# A nanobody against RraB, one round at a time

A tryptophan on a β-strand, beside a helix, is the most distinctive residue of this site on the ribonuclease E inhibitor RraB from Kribbella. Every structure and outcome here comes from computer prediction, with nothing measured in a lab.

Target sequence: MTVEDVVAAQLEMTDGTWGALRGEGVVEGSLLRLDFTFLGGEEGAAEELKRALSGEVAVVQVSAHQTGVFRKRRVWLVTGTTEPRPVSLPALREWVERLVRLGDQYGMEFDGWGAEVPST

Starting nanobody: QVQLVESGGGLVQAGGSLRLSCAASGSVLPISELGWYRQAPGKQREVVATSTSDGITNYADSVKGRFTISRDNDKNTVDLQMNNLKPEDTADYYCRARIRIRPDTSLYYWGQGTQVTVSS

Modelled complex:
């Protein structure tokens, strides 16, 4: 629907994810590499979003996948990871909202995020 | 807190075999994927083989037919049987655990690594 509806839904999901991260031992201030995925139907949009992200993330790339068995569709992904950064719920909410809005600006749907925690 | 401990690395002559083992502990949630990655000096870390908790495996093209991944869900271990080893298999080998904390979000953990050296 609206970008505001998407932001609200993603922030609610982020609140839940923070709780699960705490259950796995992540605390406020933990350093994590965050990863993200965007989806879209247009290669040009994906390439522009990649360019917009390139100055602020460690890695970003565009890839294509075909979906559907009977009627094949091309889906373009923008995926990437950040440098390690300290996390907190407010920081994660701000980061997710910004990515959702950036994706919307380029006609790309924010599909989700994850994290990497170094083992001892 | 999740911990991964690798073992089984060493020096072996070309054509030989090694078995790597990885034991995972400390996860509150089921580990959805365990896998082996490797990194040769000056190169990026690359996937070698992965195994999901429901038995789906995937292999890099360079190791298909020579390496076999096996997973024990009860012990939270994953082994990599490496046969017909070649000098180009020389690398540090790392275990990675994926924990799906939400349907759209994963948390990743790495082991400290075990060295494999294959001599001519």
């Amino acid at each position: 629907m609206t970008v505001e509806d998407v932001v609200a839904a993603q922030l609610e999901m982020t609140d839940g994810t923070w709780g699960a991260l705490r259950g796995e031992g992540v605390v406020e201030g933990s350093l994590l590499r965050l990863d993200f995925t965007f989806l879209g139907g247009e290669e040009g949009a994906a390439e522009e979003l990649k360019r917009a992200l390139s100055g602020e993330v460690a890695v970003v790339q565009v890839s294509a996948h075909q979906t559907g068995v009977f009627r094949k569709r091309r889906v373009w992904l923008v995926t990437g990871t950040t440098e390690p950064r300290p996390v907190s719920l407010p920081a994660l909410r701000e980061w997710v909202e910004r990515l959702v809005r950036l994706g919307d600006q380029y006609g790309m749907e924010f599909d989700g995020w994850g994290a990497e925690v170094p083992s001892t | 807190q999740v911990q991964l401990v690798e073992s089984g690395g060493g020096l072996v002559q070309a054509g030989g075999s090694l078995r790597l083992s990885c034991a995972a502990s400390g996860s509150v949630l089921p580990i959805s994927e365990l896998g082996w990655y490797r990194q040769a000096p000056g190169k990026q870390r690359e996937v070698v083989a992965t195994s999901t908790s429901d038995g789906i495996t995937n292999y890099a093209d360079s190791v298909k037919g020579r390496f076999t991944i096996s997973r024990d869900n009860d012990k939270n271990t994953v082994d990599l049987q490496m046969n017909n080893l070649k000098p180009e298999d020389t690398a540090d080998y790392y275990c990675r655990a994926r924990i799906r904390i939400r349907p759209d979000t994963s948390l990743y953990y790495w082991g400290q690594g075990t060295q494999v050296t294959v001599s001519s």

Numbering runs sequentially along each chain, without an antibody scheme. At the start, the binder's CDR3 loop lies along the target strand, with Ser106 and Tyr108 making backbone hydrogen bonds to it. Binder Thr105 rests against target Thr17 and Trp113, while the CDR1 backbone reaches target Glu24. Each round mutates the parent sequence, meaning the best design so far, and is compared with it.

## Round 1

Q: What happens with p.Leu29Ile in CDR1, plus p.Ser106Met and p.Leu107Val in CDR3?

A: Predicted affinity is far lower, so the parent sequence stays. Binder Leu107 originally sits against target Leu21, Glu24 and Ala115, and a shorter valine may not span them. The variant has no reliable pose, however, and no single mutation can be blamed.

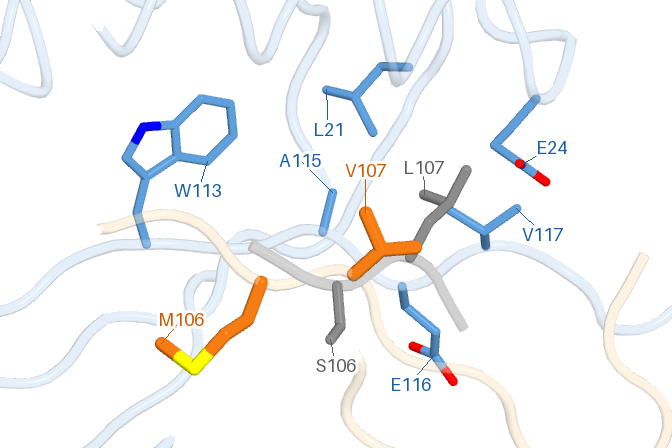
The mutations p.Leu107Val and p.Ser106Met near target Leu21, Glu24 and Ala115, with old side chains gray, new ones orange and target residues blue. In every panel, a dashed line is a polar contact in that particular model; the description keeps to bonds found in a majority of the models.

## Round 2

Q: How do p.Leu29Ile, p.Ser106Thr and p.Tyr108Phe fare together?

A: Computed binding goes down sharply. In the parent sequence, all three positions make backbone hydrogen bonds, reaching target Glu24, Ala115 and Val117. The new residues could in principle keep these, so the contacts do not explain the loss, and the new pose is uncertain.

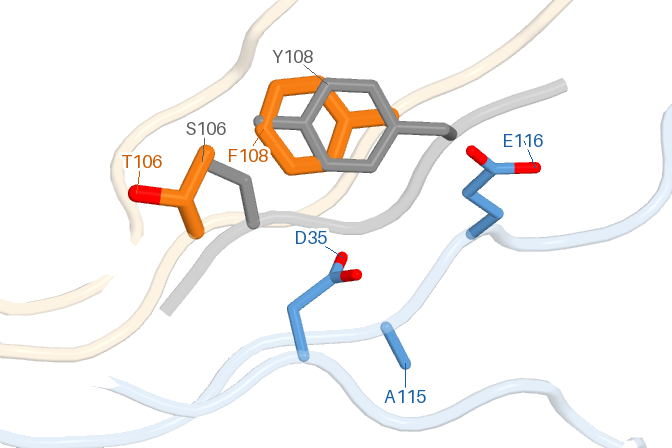
The mutations p.Tyr108Phe and p.Ser106Thr near target Asp35, Ala115 and Glu116.

## Round 3

Q: What follows from p.Ser27Pro in CDR1, with p.Asp104Thr and p.Leu107Ser in CDR3?

A: The set is computed to be strongly unfavorable, with no dependable pose. Binder Ser27 and Asp104 only graze the target, whereas Leu107 lies between its helix and strand. Losing that hydrophobic side chain is a plausible cause, though it is not isolated.

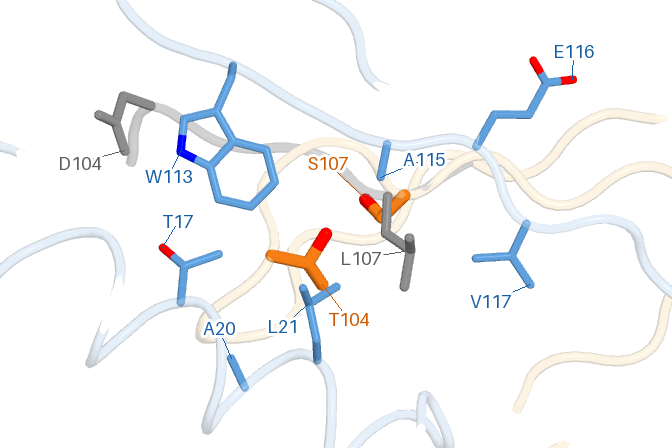
The mutations p.Leu107Ser and p.Asp104Thr, overlaid on the earlier pose near target Leu21, Trp113 and Ala115.

## Round 4

Q: What do p.Tyr108Phe and p.Tyr109Arg do at the end of CDR3?

A: Predicted affinity is lower. Binder Tyr109 lies against target Val117 and hydrogen-bonds to the Glu24 backbone. A flexible, charged arginine may replace that ring poorly, but position 108 also loses its hydroxyl, and the variant cannot be placed reliably.

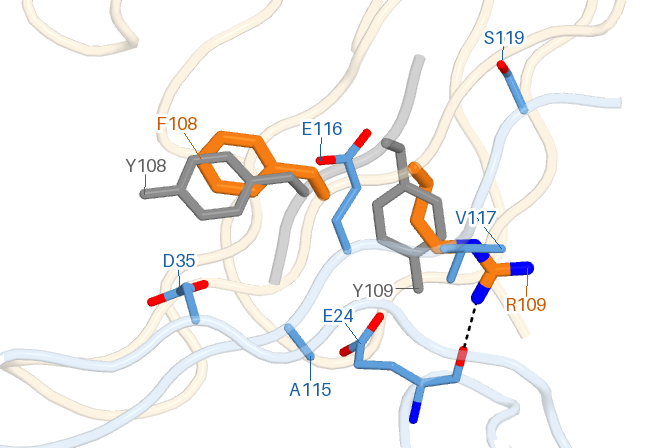
The mutations p.Tyr108Phe and p.Tyr109Arg near target Glu24, Asp35 and Val117.

## Round 5

Q: How does CDR3 respond to p.Arg102Tyr and p.Leu107Phe?

A: Computed binding goes down a long way. In the parent sequence, Arg102 contacts target Gly16 and Thr17, and Leu107 contacts target Leu21. Rigid rings may fit badly against this helix, although there is no trustworthy pose to check.

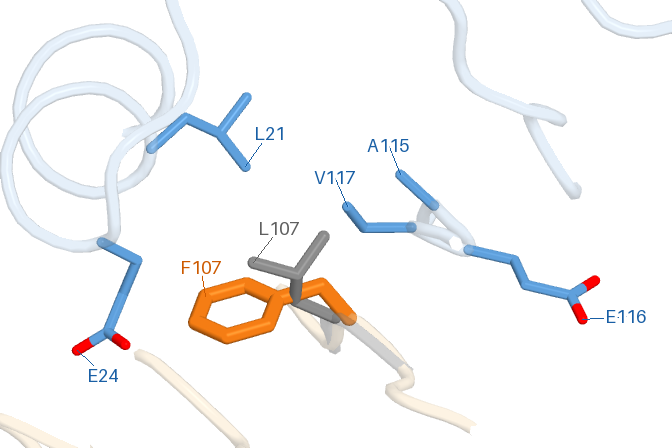
The mutation p.Leu107Phe, overlaid on the earlier pose near target Leu21, Glu24 and Ala115.

## Round 6

Q: What about p.Val28Thr and p.Leu29Phe, both in CDR1?

A: The pair is computed to be unfavorable. Both original residues hold target Glu24 through backbone hydrogen bonds. New side chains could reshape the loop, but the variant's placement is too uncertain to tell.

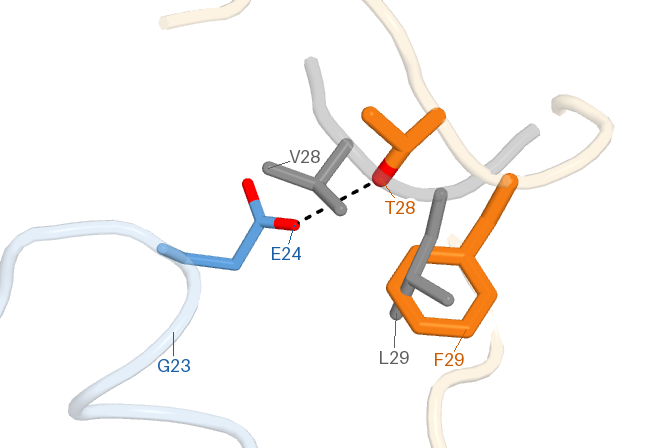
The mutations p.Val28Thr and p.Leu29Phe near target Gly23 and Glu24.

## Round 7

Q: What does p.Asp104Leu do alone in CDR3?

A: Predicted affinity is much lower, and no clear pose emerges. Binder Asp104 only brushes target Met13, Asp111, Gly112 and Trp113, so its contacts hardly explain the loss. Perhaps a bulky hydrophobic residue disturbs the loop's shape here.

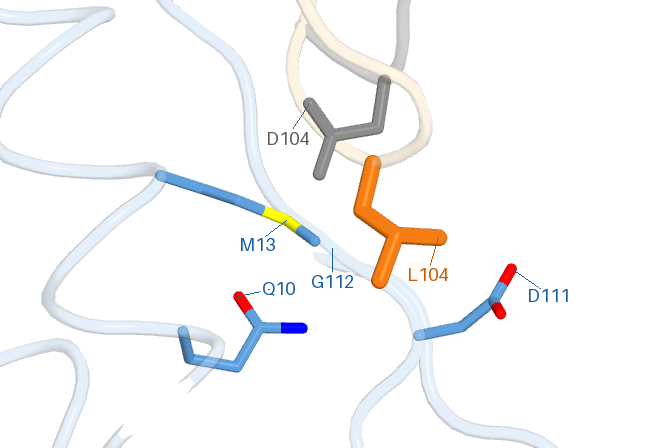
The mutation p.Asp104Leu near target Gln10, Met13 and Asp111.

## Round 8

Q: Where do p.Leu29Ala in CDR1 and p.Ser106Thr in CDR3 lead?

A: Computed binding goes down steeply, leaving the starting design as the parent sequence. The original residues make backbone bonds to target Glu24 and Ala115, respectively. Without a credible new pose, the cause stays open.

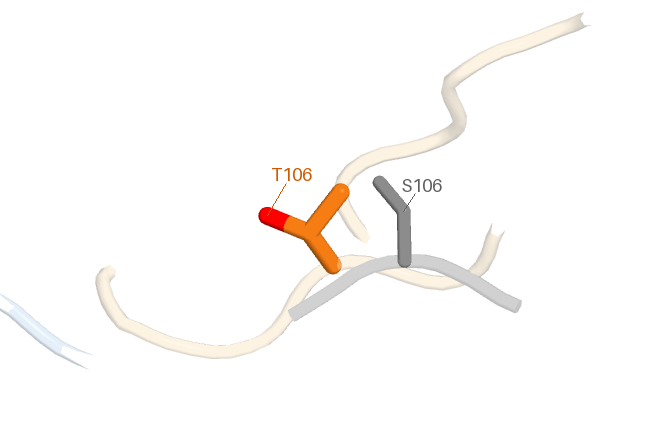
The mutation p.Ser106Thr, with no target residue close enough to draw.

## Round 9

Q: What is the effect of p.Arg102Gln in CDR3?

A: Predicted affinity is higher, and this becomes the parent sequence. The shorter, neutral glutamine contacts target Met13 instead of Gly16 and Thr17. Binder Asp104 and Ser106 gain backbone bonds to target Trp113, and Asp104 also bonds to target Gln10. Meanwhile CDR1 loses its bonds to target Glu24, and binder Ile101 leaves target Leu21. The longer strand pairing plausibly outweighs those losses.

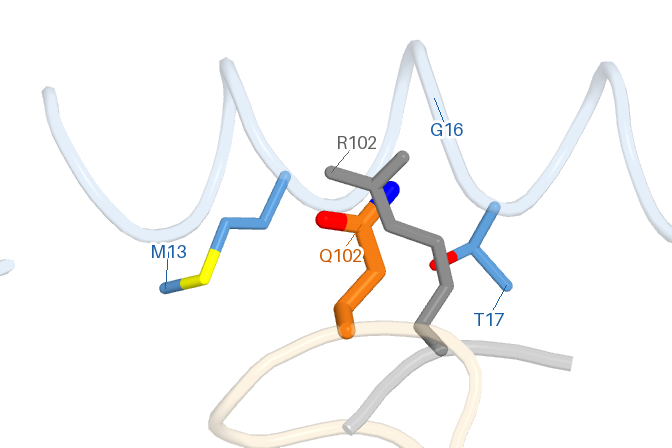
The mutation p.Arg102Gln near target Met13, Gly16 and Thr17.

## Round 10

Q: How do p.Ile99Val and p.Thr105Asn fare in CDR3?

A: Computed binding goes up, and both are carried forward. Binder Asn105 keeps threonine's hydrogen bond to target Thr17 and its packing against Thr17 and Trp113, while adding hydrogen bonds to Trp113. An amide can both donate and accept, which may suit this spot. Position 99 makes no lasting target contact, but an indirect contribution is possible.

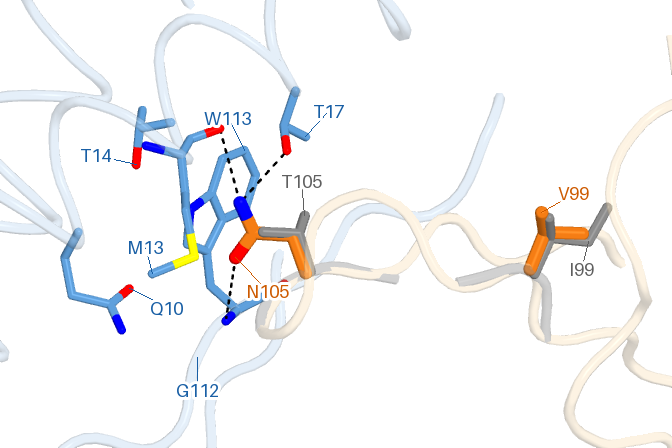
The mutations p.Thr105Asn and p.Ile99Val, shown with target Thr17 and Trp113.

## Round 11

Q: What happens when p.Ser106Ala and p.Tyr109Phe remove hydroxyls from CDR3?

A: Predicted affinity is about the same, so neither is kept. Binder Ala106 preserves the backbone bonds to target Trp113 and Ala115. Binder Phe109 loses the hydrogen bond to target Glu24 but still lies against Glu24 and Val117, suggesting that the ring matters more than its hydroxyl.

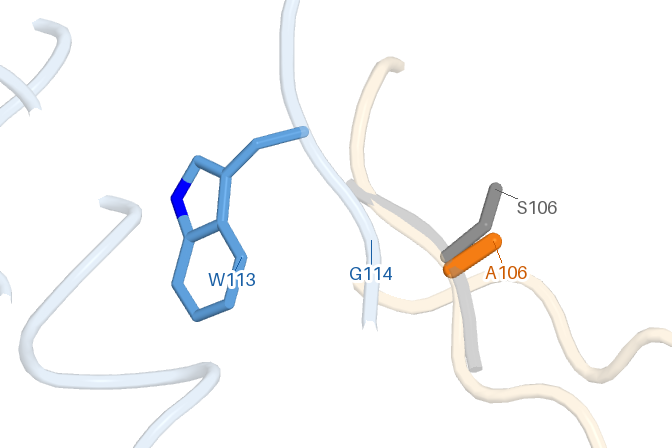
The mutation p.Ser106Ala near target Trp113 and Gly114.

## Round 12

Q: What comes of p.Ile31Thr and p.Ser32Tyr in CDR1, with p.Arg100Ser in CDR3?

A: The combination is computed to be unfavorable. None of these positions touches the target consistently, before or after. Yet binder Pro103 leaves target Met13, and binder Asp104 loses its backbone bond to target Trp113, hinting at an indirect change in loop shape.

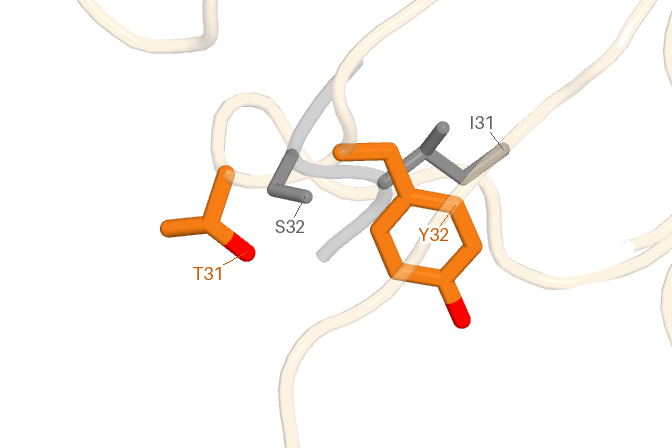
The mutations p.Ile31Thr and p.Ser32Tyr, with the old binder overlaid on the new pose and no target residue close enough to draw.

## Round 13

Q: What about p.Val28Lys in CDR1, with p.Pro103Asn and p.Asp104Ser in CDR3?

A: This set is computed to be favorable, and all three enter the parent sequence. Binder Ser104 still contacts target Met13, giving up aspartate's bonds to target Gln10 and Trp113. The swap also removes a negative charge beside target Asp111, which may relieve repulsion. Binder Leu107 gains contact with target Ala20, while binder positions 102 and 103 stop packing against target Met13. Neither Lys28 nor Asn103 steadily touches the target, but the credit cannot be divided.

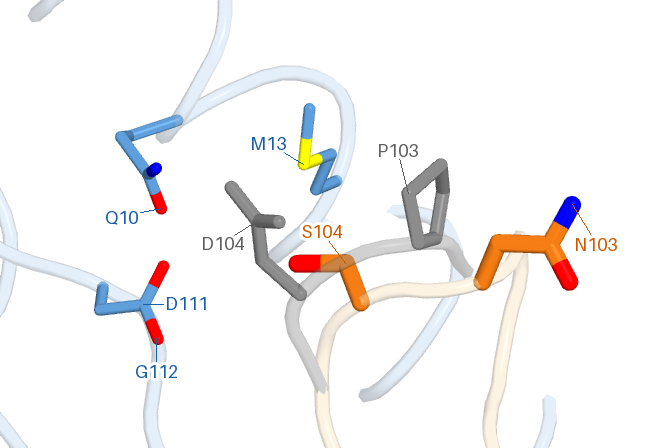
The mutations p.Asp104Ser and p.Pro103Asn near target Gln10, Met13 and Asp111.

## Round 14

Q: How does CDR3 take p.Ser104Gln and p.Asn105Phe?

A: Predicted affinity is far lower. Binder Phe105 spreads across target Thr17, Leu21 and the strand, but its ring cannot make asparagine's hydrogen bonds. Binder Gln104 only skims target Met13. The pose shifts, returning CDR1 to target Glu24 and breaking binder Ser106's bond to target Trp113. The ring may simply be too large.

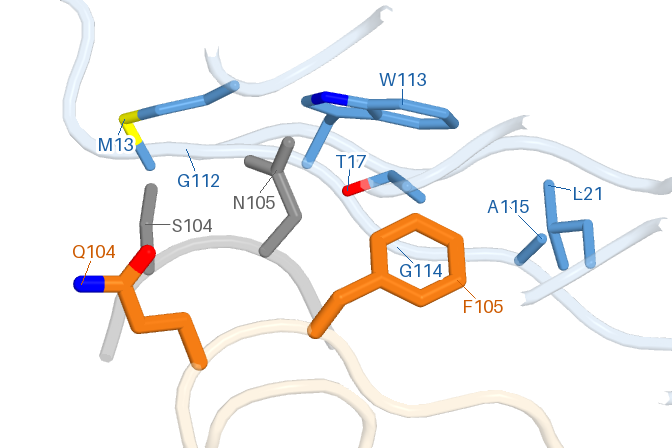
The mutations p.Asn105Phe and p.Ser104Gln near target Met13, Thr17, Leu21 and Trp113.

## Round 15

Q: What does p.Ile101Val change in CDR3?

A: Computed binding holds about level, and the parent sequence stays. The smaller side chain contacts target Thr17 instead of Ala20, while binder Gln102 settles against the helix. These exchanges seem to balance.

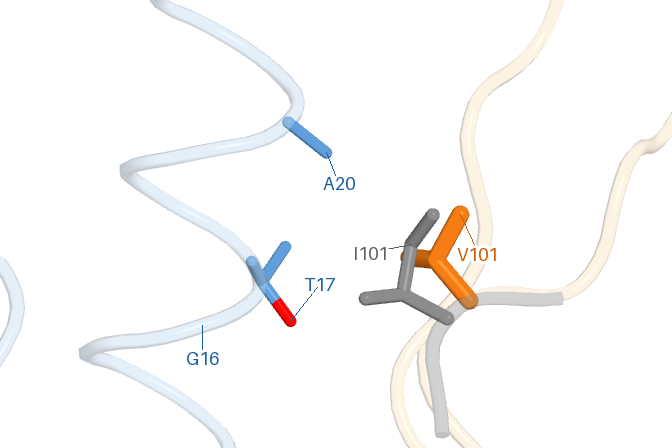
The mutation p.Ile101Val near target Gly16, Thr17 and Ala20.

## Round 16

Q: What follows from p.Ser106Arg in CDR3?

A: Predicted affinity is essentially unchanged, so serine stays. Binder Arg106 keeps the backbone pairing and adds a salt bridge to target Asp35, plus hydrogen bonds to target Thr37 and the Asp111 backbone. The cost of ordering and desolvating arginine may offset these, as may lost packing at target Met13 and Ala20.

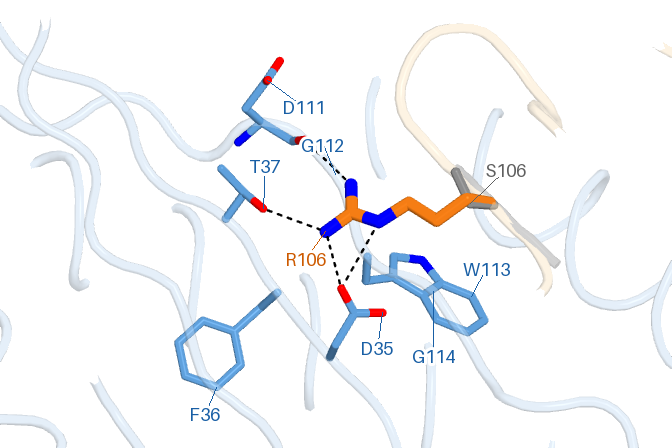
The mutation p.Ser106Arg near target Asp35, Thr37 and Asp111.

## Round 17

Q: How does p.Tyr109Asn fare in CDR3?

A: Computed binding goes down sharply. Binder Asn109 still touches target Val117 but loses both the packing and the hydrogen bond at target Glu24. Since phenylalanine is tolerated in round 11, the missing ring is the likelier cause.

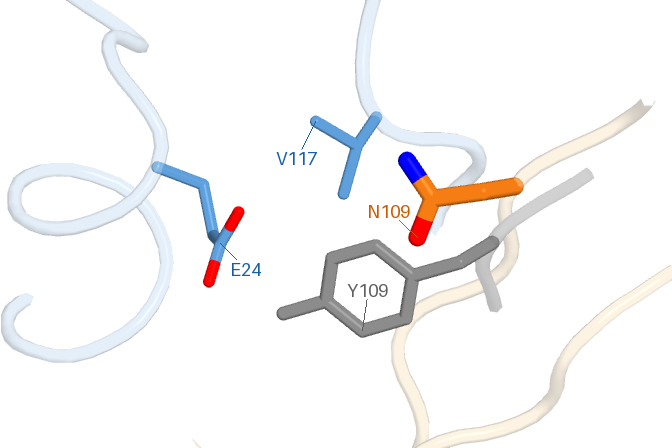
The mutation p.Tyr109Asn near target Glu24 and Val117.

## Round 18

Q: What do p.Gln102Trp, p.Asn105Ile and p.Ser106Met do in CDR3?

A: Together they are computed to be strongly unfavorable. Binder Trp102 lies against target Met13 and Gly16 and bonds to Thr17, and binder Met106 keeps the backbone pairing. Binder Ile105, however, loses the hydrogen bonds to target Thr17 and Trp113. That echoes round 14, although neither round isolates position 105.

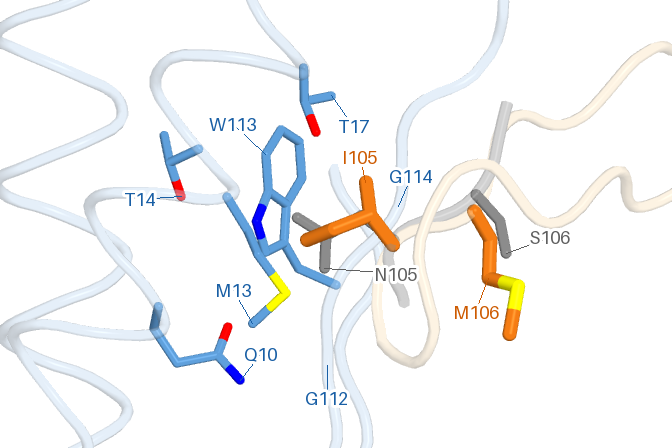
The mutations p.Asn105Ile and p.Ser106Met near target Met13, Thr17 and Trp113.

## What this target wants

The best design comes from round 13, with far higher predicted affinity than the start and a confidently modelled interface. It carries p.Val28Lys, p.Ile99Val, p.Arg102Gln, p.Pro103Asn, p.Asp104Ser and p.Thr105Asn.

Final nanobody: QVQLVESGGGLVQAGGSLRLSCAASGSKLPISELGWYRQAPGKQREVVATSTSDGITNYADSVKGRFTISRDNDKNTVDLQMNNLKPEDTADYYCRARVRIQNSNSLYYWGQGTQVTVSS

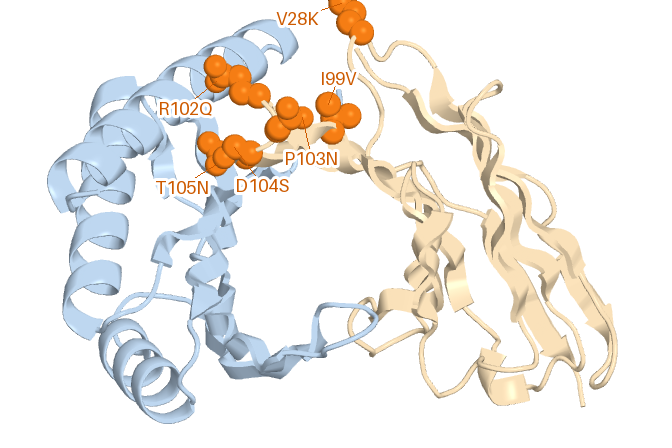
The whole final complex, with the target pale blue, the binder pale orange and side chains that differ from the start as orange spheres.

The predictions favor a CDR3 that pairs with target Trp113, Ala115 and Val117 through the backbones of positions 106 and 108, while framework Trp110 bonds to target Glu116. Within that loop, they point to asparagine at 105 for hydrogen bonds to target Thr17 and Trp113, leucine at 107 against target Ala20, Leu21 and Val117, and an aromatic ring at 109. They prefer glutamine to arginine at 102 and, less certainly, a small neutral residue at 104. Position 101 accepts valine, and 106 accepts alanine or arginine, without predicted gain.

The predictions argue most directly against leucine at 104 and asparagine at 109. On the evidence of combined mutations, they also discourage hydrophobic residues at 105 and replacing binder Leu29 or Leu107.